An arginine near the end of a helix is the most distinctive residue of this site on ClpS, the ATP-dependent Clp protease adapter protein from Paracoccaceae. Its side chain offers a binder both a charged tip for hydrogen bonds and a long stem to lie against. Our binder is a nanobody. The structures and binding changes described here all come from calculation, and none has been measured.

Target: MSEKVVLLPKTATRSAPARPALHRVLLVNDDFTPRDFVVTVLGAVFRMGPERARGVMLTAHRRGCCVVAVFTREVAETKAGQATAMGTRAGYPLRFTTEPEC

Starting nanobody: QVQLVESGGGLVQAGGSLRLSCAASGFTGTTLLDAWYRQAPGKEREWVAAIIRILGSTRYADSVKGRFTISRDNAKNTVYLQMNSLKPEDTAVYYCNVLIEDSGGDIDFYWGQGTQVTVSA

The predicted pose of the binder on its target:
Amino acid sequence: MSEKVVLLPKTATRSAPARPALHRVLLVNDDFTPRDFVVTVLGAVFRMGPERARGVMLTAHRRGCCVVAVFTREVAETKAGQATAMGTRAGYPLRFTTEPEC
Amino acid sequence: QVQLVESGGGLVQAGGSLRLSCAASGFTGTTLLDAWYRQAPGKEREWVAAIIRILGSTRYADSVKGRFTISRDNAKNTVYLQMNSLKPEDTAVYYCNVLIEDSGGDIDFYWGQGTQVTVSA
């Protein structure tokens, strides 16, 4: 059942509320921002422990970028903006972006 | 609740010195990063210097290296910008920008209202 899918349709089924679209946040690799600074940003903004943060940085180095977290669109954009702004305010080219998770 | 009070701007002759202050209050948490920006009339706002507390390091724009020094008094929760060998090109409104993490872990940046620095030839 749906109300329309209420939220969305179907069956003997209670309708569930629609889920908000999720967005991933990506760390974009750069060769200038110090490792310790990136670890700190990942910890402060995304609550990431140092071991995982190092893995994220390695992946970004190897592949150009790495997914850091998944949130609703508004939260993902806010978190990416905060993390990028930490770099900007420190004078580094650190960059985080968002994209739909699908 | 967060307040940033900037002071120390003014008029000075080229070659002179000024010390800007930005006192932060009204929060329960820690500061992670302090920065100074400046904006001259008709120009884009320009990053000048930062203290990165979590690294214990400082950084400067190339245009001010060797002339400006950023520092902090943790007891007073105040960041300073010591500006020496001032040039007419340093004329601008100077803004402090402080990153604060509150006790709930939320992070936000706060701007001061700016202080005018005018360097006469």
């Amino acid at each position: 059942m749906s109300e329309k899918v209420v939220l969305l349709p179907k069956t003997a089924t209670r309708s569930a509320p629609a889920r908000p679209a999720l967005h991933r946040v990506l760390l974009v690799n750069d060769d200038f921002t110090p490792r310790d600074f990136v670890v700190t940003v990942l910890g402060a903004v995304f609550r990431m422990g140092p071991e995982r943060a190092r893995g994220v940085m390695l992946t970004a180095h190897r592949r150009g970028c790495c997914v850091v977290a998944v949130f609703t669109r508004e939260v993902a954009e806010t978190k990416a903006g905060q993390a990028t702004a930490m770099g900007t305010r420190a004078g580094y080219p650190l960059r985080f972006t968002t994209e739909p998770e699908c | 609740q967060v307040q940033l009070v900037e002071s120390g701007g003014g008029l000075v002759q080229a070659g002179g010195s000024l010390r800007l202050s930005c006192a932060a209050s009204g929060f329960t948490g820690t500061t992670l990063l302090d920065a100074w920006y400046r904006q001259a009339p008709g120009k884009e706002r320009e990053w000048v210097a930062a203290i990165i507390r979590i690294l214990g390091s400082t950084r400067y724009a190339d245009s001010v290296k060797g002339r400006f020094t950023i520092s902090r008094d943790n007891a007073k929760n105040t960041v300073y910008l010591q500006m020496n060998s001032l040039k007419p090109e340093d004329t601008a409104v100077y803004y402090c920008n402080v990153l604060i993490e509150d006790s709930g872990g939320d992070i936000d940046f706060y701007w001061g209202q700016g202080t005018q620095v005018t360097v006469s030839a």

Numbering runs sequentially along each chain, without an antibody scheme. The arginine is target R89, surrounded by binder L33, A35, Y37, W47, N97 and F109. Nearby, CDR2 covers target D36, F37, T40 and the stretch from A90 to Y92, while CDR3 reaches V45, R47, Q82, A85 and M86. Every swap is in the binder, and each variant is compared with the baseline, the best design so far.

T31I in CDR1, with G104E and D106E in CDR3, gives a predicted gain. Position 31 has no lasting target contact before or after, position 104 still only grazes target R47, and position 106 loses its faint contact with that arginine. The contacts do not explain the gain. All three swaps enter the baseline.

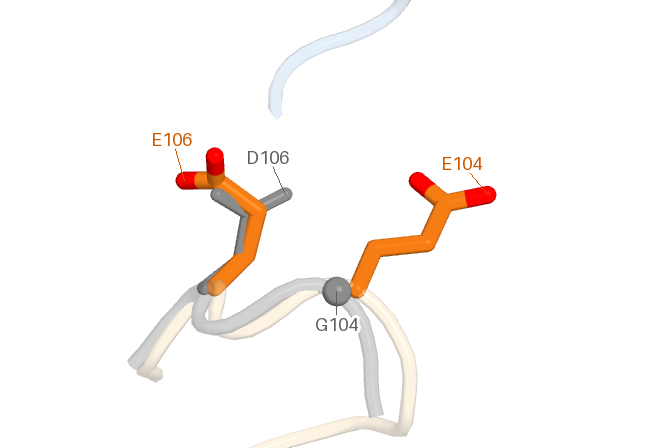
G104E and D106E, with old side chains gray and new ones orange; target residues, blue in these close-ups, are too distant to appear here. Only one of the repeated predictions is pictured each time, with dashes for its possible hydrogen bonds; some don't hold up in repeat predictions, and the text doesn't count them.

A35Y in CDR1, with I54E and R59Y in CDR2, brings a large predicted loss, and the nanobody can no longer be placed reliably. In the baseline, A35 brushes target R89, I54 rests on T40, and R59 lies against Y92 while hydrogen-bonding to the backbone of A90 and G91. Tyrosine is unlikely to reproduce those bonds, but any of the swaps could be responsible.

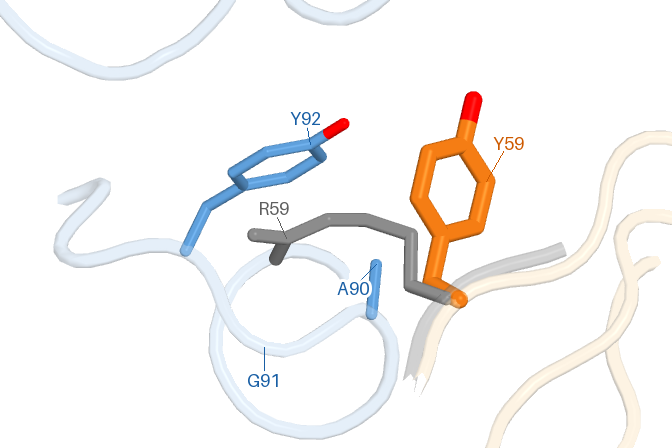
R59Y laid onto the baseline pose, beside target A90, G91 and Y92.

The variant with L55F in CDR2 and G105Q and Y110E in CDR3 is far inferior by the score, with no dependable binding mode. L55 sits against target D36 and F37, the G105 backbone hydrogen-bonds to R47, and Y110 has no regular contact. A ring might crowd the first site, or replacing glycine might restrict the loop.

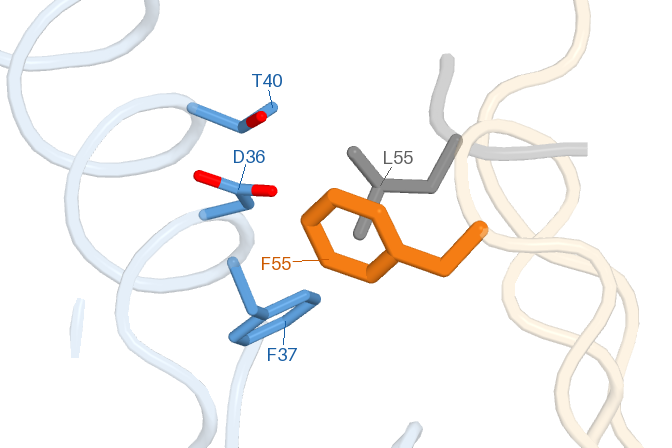
L55F beside target D36, F37 and T40.

I54V, I107V and D108Q together are predicted to destabilize the complex severely, leaving its geometry uncertain. Two contacting isoleucines each lose a carbon: I54 at target T40, and I107 in CDR3, which leans on Q82 and bonds to it through its own backbone. D108 has no stable partner. Less nonpolar contact is a possible cause.

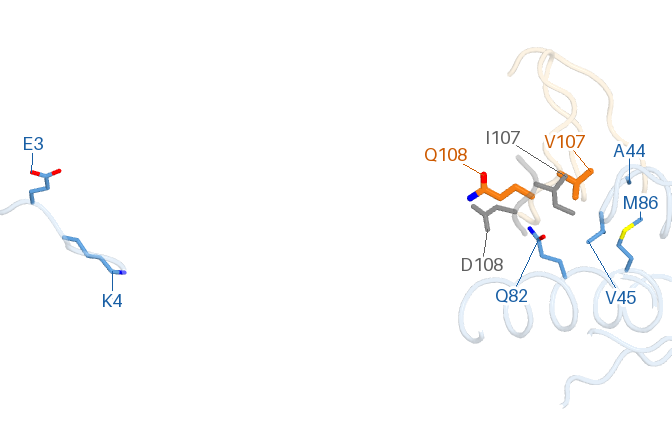
I107V and D108Q with target E3, K4, A44, V45, Q82 and M86.

With N97E, E101Q and F109Q, all in CDR3, the predicted loss is again large and no trustworthy structure emerges. N97 hydrogen-bonds to target R89, E101 forms a salt bridge with R47, and F109 covers A85, M86 and R89. A glutamate near R89 looks attractive, but any benefit is hidden in a variant that also removes a charge and an aromatic ring.

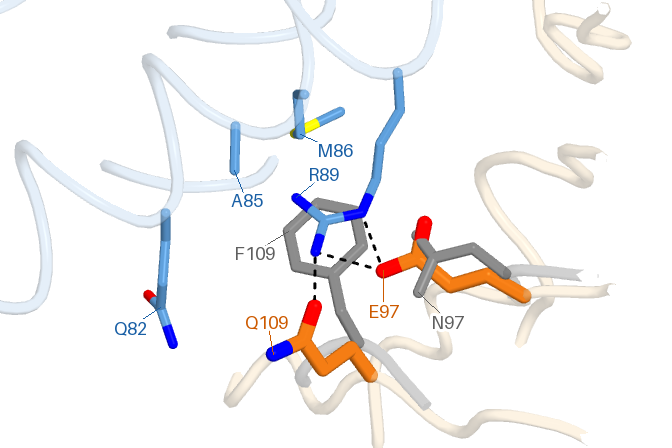
F109Q and N97E with target Q82, A85, M86 and R89.

I107V alone is far inferior by the score, and its placement is unreliable. Valine retains the backbone atoms that bond to target Q82, so we infer that the extra carbon of isoleucine helps seat this part of the loop. This swap could by itself account for the loss with I54V and D108Q.

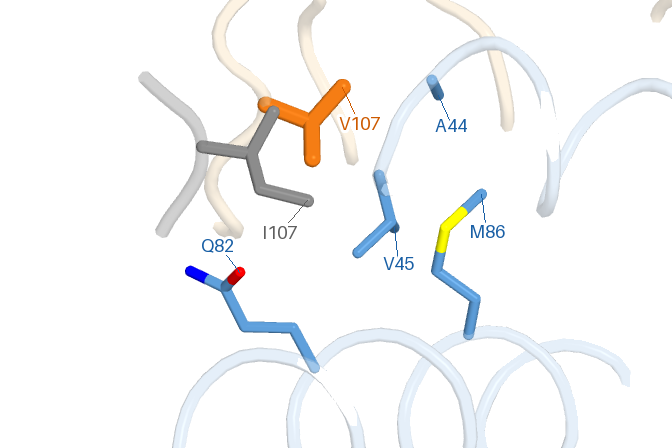
I107V near target A44, V45, Q82 and M86.

Combining S57T in CDR2 with E101L and I107V gives a predicted loss, plain but not severe. T57 brushes target Y92, where serine had no consistent contact, and L101 gives up the salt bridge to R47. V107 rests on A44 and lacks the Q82 contacts, backbone bond included. The other swaps seem to soften the cost of valine.

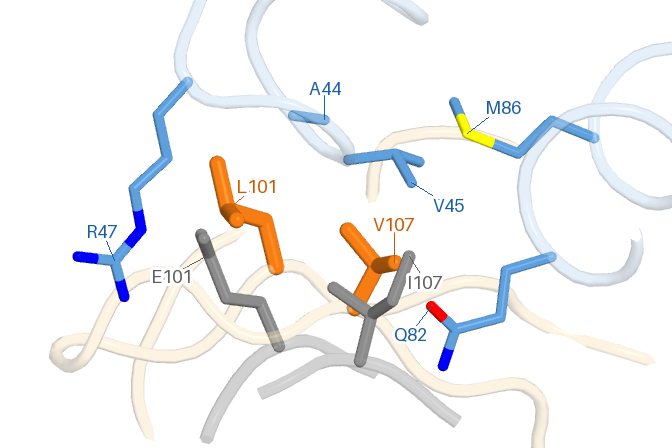
I107V and E101L with target A44, V45, R47, Q82 and M86.

A35L alone is predicted to destabilize the complex greatly, and the model settles on no convincing arrangement. Alanine only just reaches target R89, but a light contact need not mean spare room. Leucine probably crowds the arginine or neighboring binder residues, as the earlier tyrosine may have done.

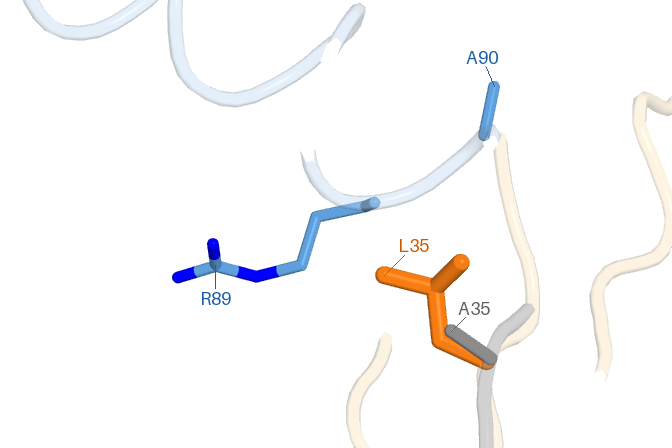
A35L laid onto the baseline pose, near target R89 and A90.

For L55N, D108N and F109P, the result is a large predicted loss with no reliable docking. D108 has no lasting contact to lose. However, asparagine puts a polar group where L55 meets target F37, and proline removes the ring covering A85, M86 and R89 while constraining the backbone. Either could be costly.

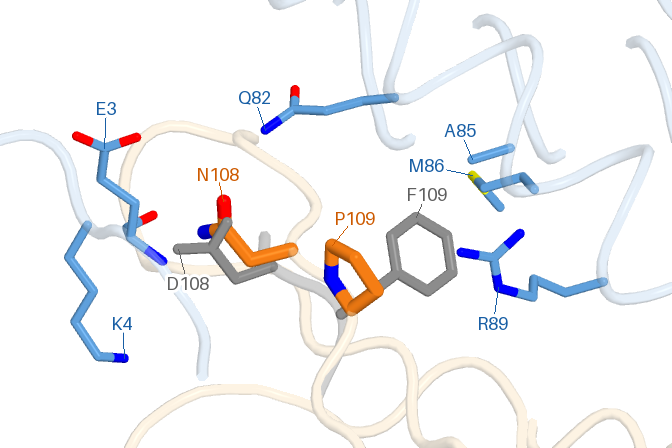
F109P and D108N laid onto the baseline pose, with target E3, K4, Q82, A85, M86 and R89.

I54Q, with L99I and D108S in CDR3, is far inferior by the score, and the binding mode is unresolved. Position 54 becomes polar where it met target T40, position 99 changes its branching beside M86, and position 108, outside the steady contacts, loses its charge. These effects cannot be separated here.

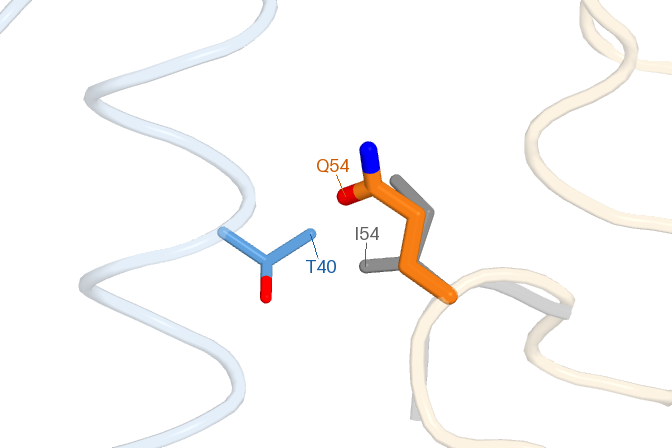
I54Q laid onto the baseline pose, next to target T40.

S57T alone yields a predicted gain. Neither serine nor threonine holds a persistent target contact in this comparison, so the interface offers no explanation. Threonine's preference for extended backbones might steady CDR2. T57 joins the baseline.

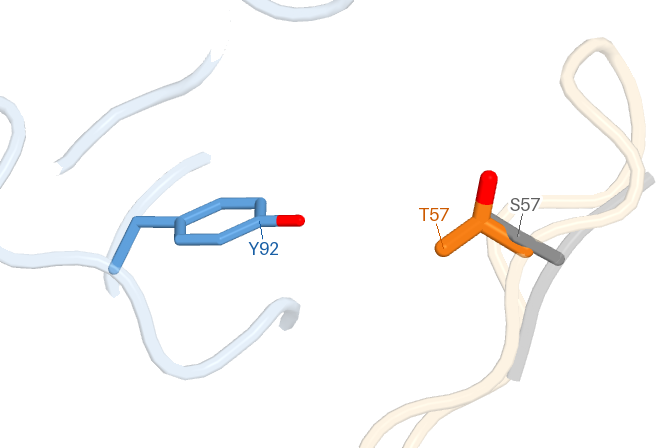
S57T near target Y92.

R59N with F109L is predicted to destabilize the complex markedly, and no credible placement is found. Asparagine is probably too short to reach the backbone of target A90 and G91 as arginine does. Leucine stays nonpolar but lacks the broad face that phenylalanine presents to A85, M86 and R89.

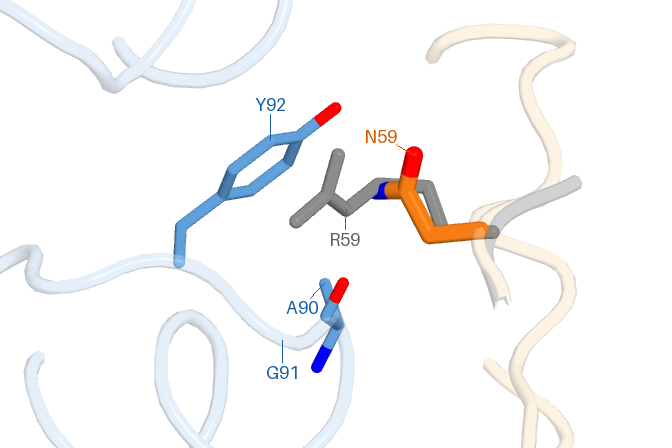
R59N laid onto the baseline pose, with target A90, G91 and Y92.

A50D in CDR2, together with L55F and G105Y, produces a large predicted loss and an uncertain structure. A50 lies against target A90, where aspartate would probably bury a charge. The other swaps add rings where L55 meets D36 and F37 and where G105 now only skims R47, so crowding is also plausible.

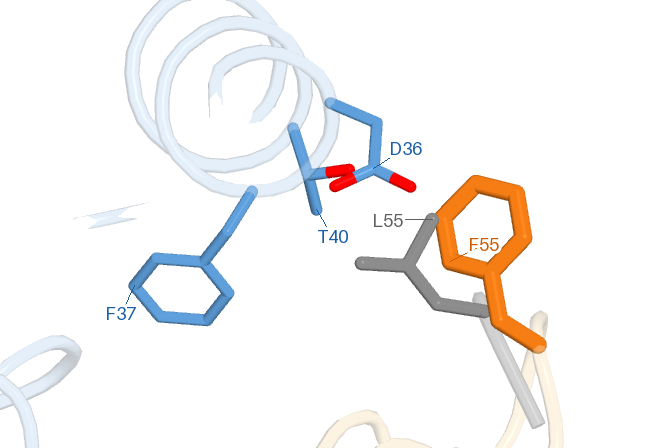
L55F laid onto the baseline pose, beside target D36, F37 and T40.

L99I with E101L is superior by the score. I99 keeps leucine's contact with target M86 and adds R89. E101 has no salt bridge to R47 in this baseline, and leucine simply grazes A44 as it did. Elsewhere, binder E106 gains a salt bridge to target K79, F109 reaches Q82, and the I107 side chain shifts from Q82 to A44. CDR3 appears to settle into a better fit, though neither swap can take sole credit. Both are carried forward.

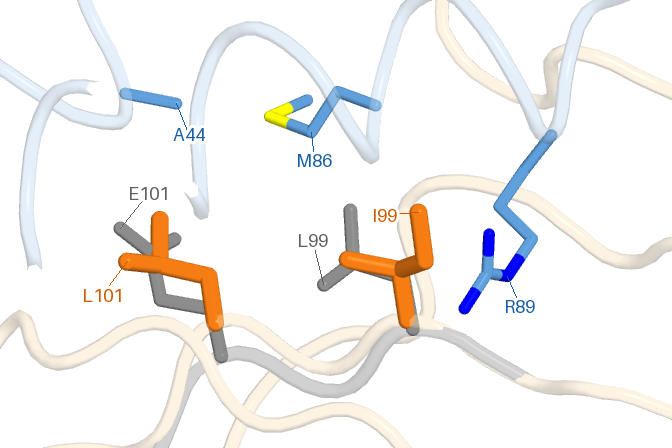
L99I and E101L with target A44, M86 and R89.

A50Q, L55N and R59S, all in CDR2, give a large predicted loss, with the nanobody's position left in doubt. Glutamine adds bulk against target A90, asparagine replaces the nonpolar contact with F37, and serine is unlikely to reach the backbone of A90 and G91. Several neighboring contacts are put at risk at once.

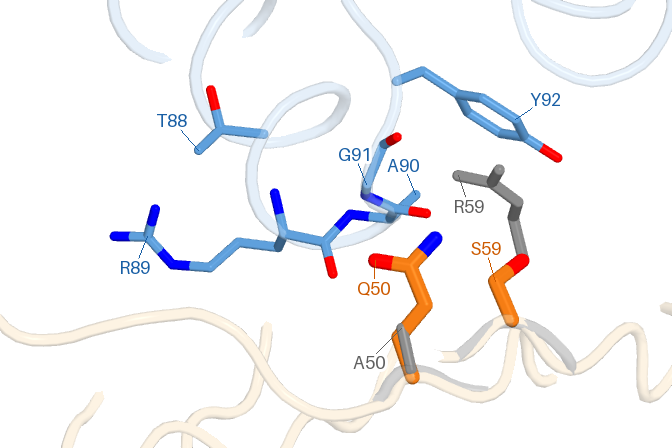
A50Q and R59S laid onto the baseline pose, with target T88, R89, A90, G91 and Y92.

I54V alone leaves the score essentially unchanged. Valine sits more fully against target T40, which isoleucine now only brushes, while the salt bridge from binder E106 to target K79 disappears. The same shortening that is costly at position 107 is tolerated here. The baseline keeps I54.

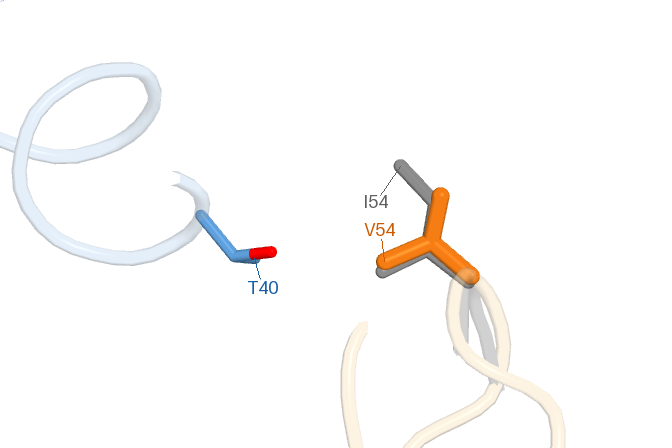
I54V next to target T40.

L32F in CDR1, with R59K and F109T, is far inferior by the score. F32 lies against target F37, T40 and M86, where leucine only skimmed A44 and M86, and binder I107 also gains M86. But K59, though still positive and close to G91 and Y92, makes neither of arginine's backbone hydrogen bonds. T109 loses Q82 and A85 and scarcely reaches R89, and binder A35 loses R89 too. The added contacts apparently cannot make up for those lost.

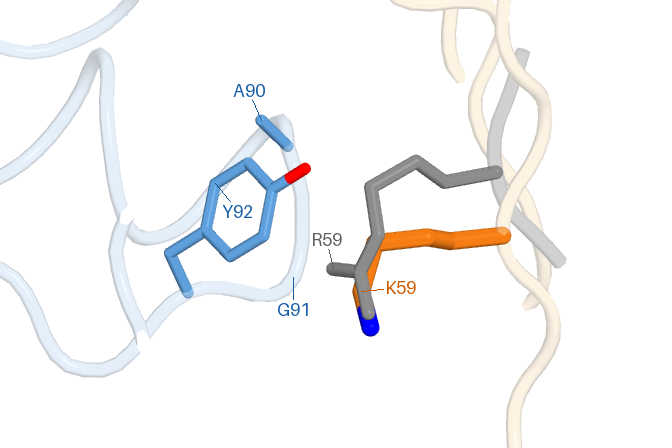
R59K with target A90, G91 and Y92.

D34E in CDR1, with R53V and I54V in CDR2, is predicted to stabilize the complex. Positions 34 and 53 have no sustained target contact before or after, position 54 still just brushes T40, and binder E106 loses its salt bridge to target K79. The contacts do not explain the gain. Since I54V alone was neutral, D34E or R53V probably contributes, perhaps through loop shape or charge. All three enter the baseline.

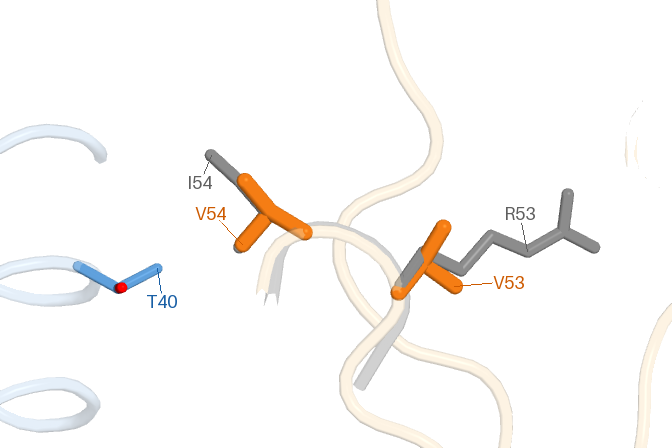
I54V and R53V near target T40.

V54P, N97G and I107T bring a large predicted loss and no well-defined complex. Proline constrains CDR2 near target T40, glycine removes the side chain that bonds to R89, and threonine makes position 107 smaller and more polar beside A44 and Q82. That swap echoes I107V, although it is not isolated here.

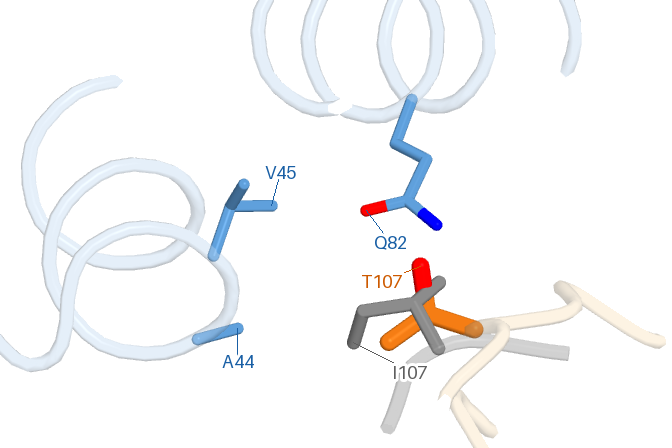
I107T with target A44, V45 and Q82.

The best design overall therefore carries T31I, D34E, R53V, I54V, S57T, L99I, E101L, G104E and D106E. It is far superior to the start by the score, and its interface is predicted with confidence.

Final nanobody: QVQLVESGGGLVQAGGSLRLSCAASGFTGTILLEAWYRQAPGKEREWVAAIIVVLGTTRYADSVKGRFTISRDNAKNTVYLQMNSLKPEDTAVYYCNVIILDSEGEIDFYWGQGTQVTVSA

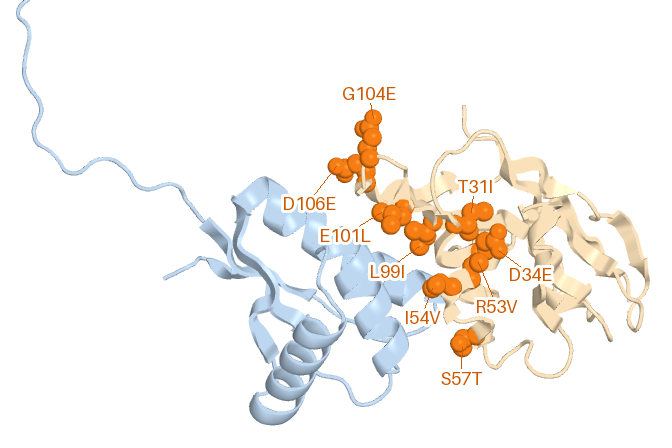
The final complex, with the target pale blue, the binder pale orange and side chains that differ from the start as orange spheres.

The predictions favor a binder that encloses target R89, with N97 hydrogen-bonding to it, W47 bonding to its backbone, and L33, Y37, I99 and F109 lying against it. Beside this, they favor a small A50 against target A90, nonpolar I52 and L55 over F37, and R59 reaching the backbone of A90 and G91. In CDR3 they favor I107 at target A44 and Q82, and an aromatic ring at 109 across Q82, A85 and R89.

The clearest things to avoid are enlarging A35 and shortening I107, each costly alone. Every variant that replaces A50, L55, R59, N97 or F109 also gives a large predicted loss, though always alongside other swaps. Salt bridges to target R47 and K79 appear dispensable, and the predicted gains come mostly from swaps at the margins that leave the central contacts intact.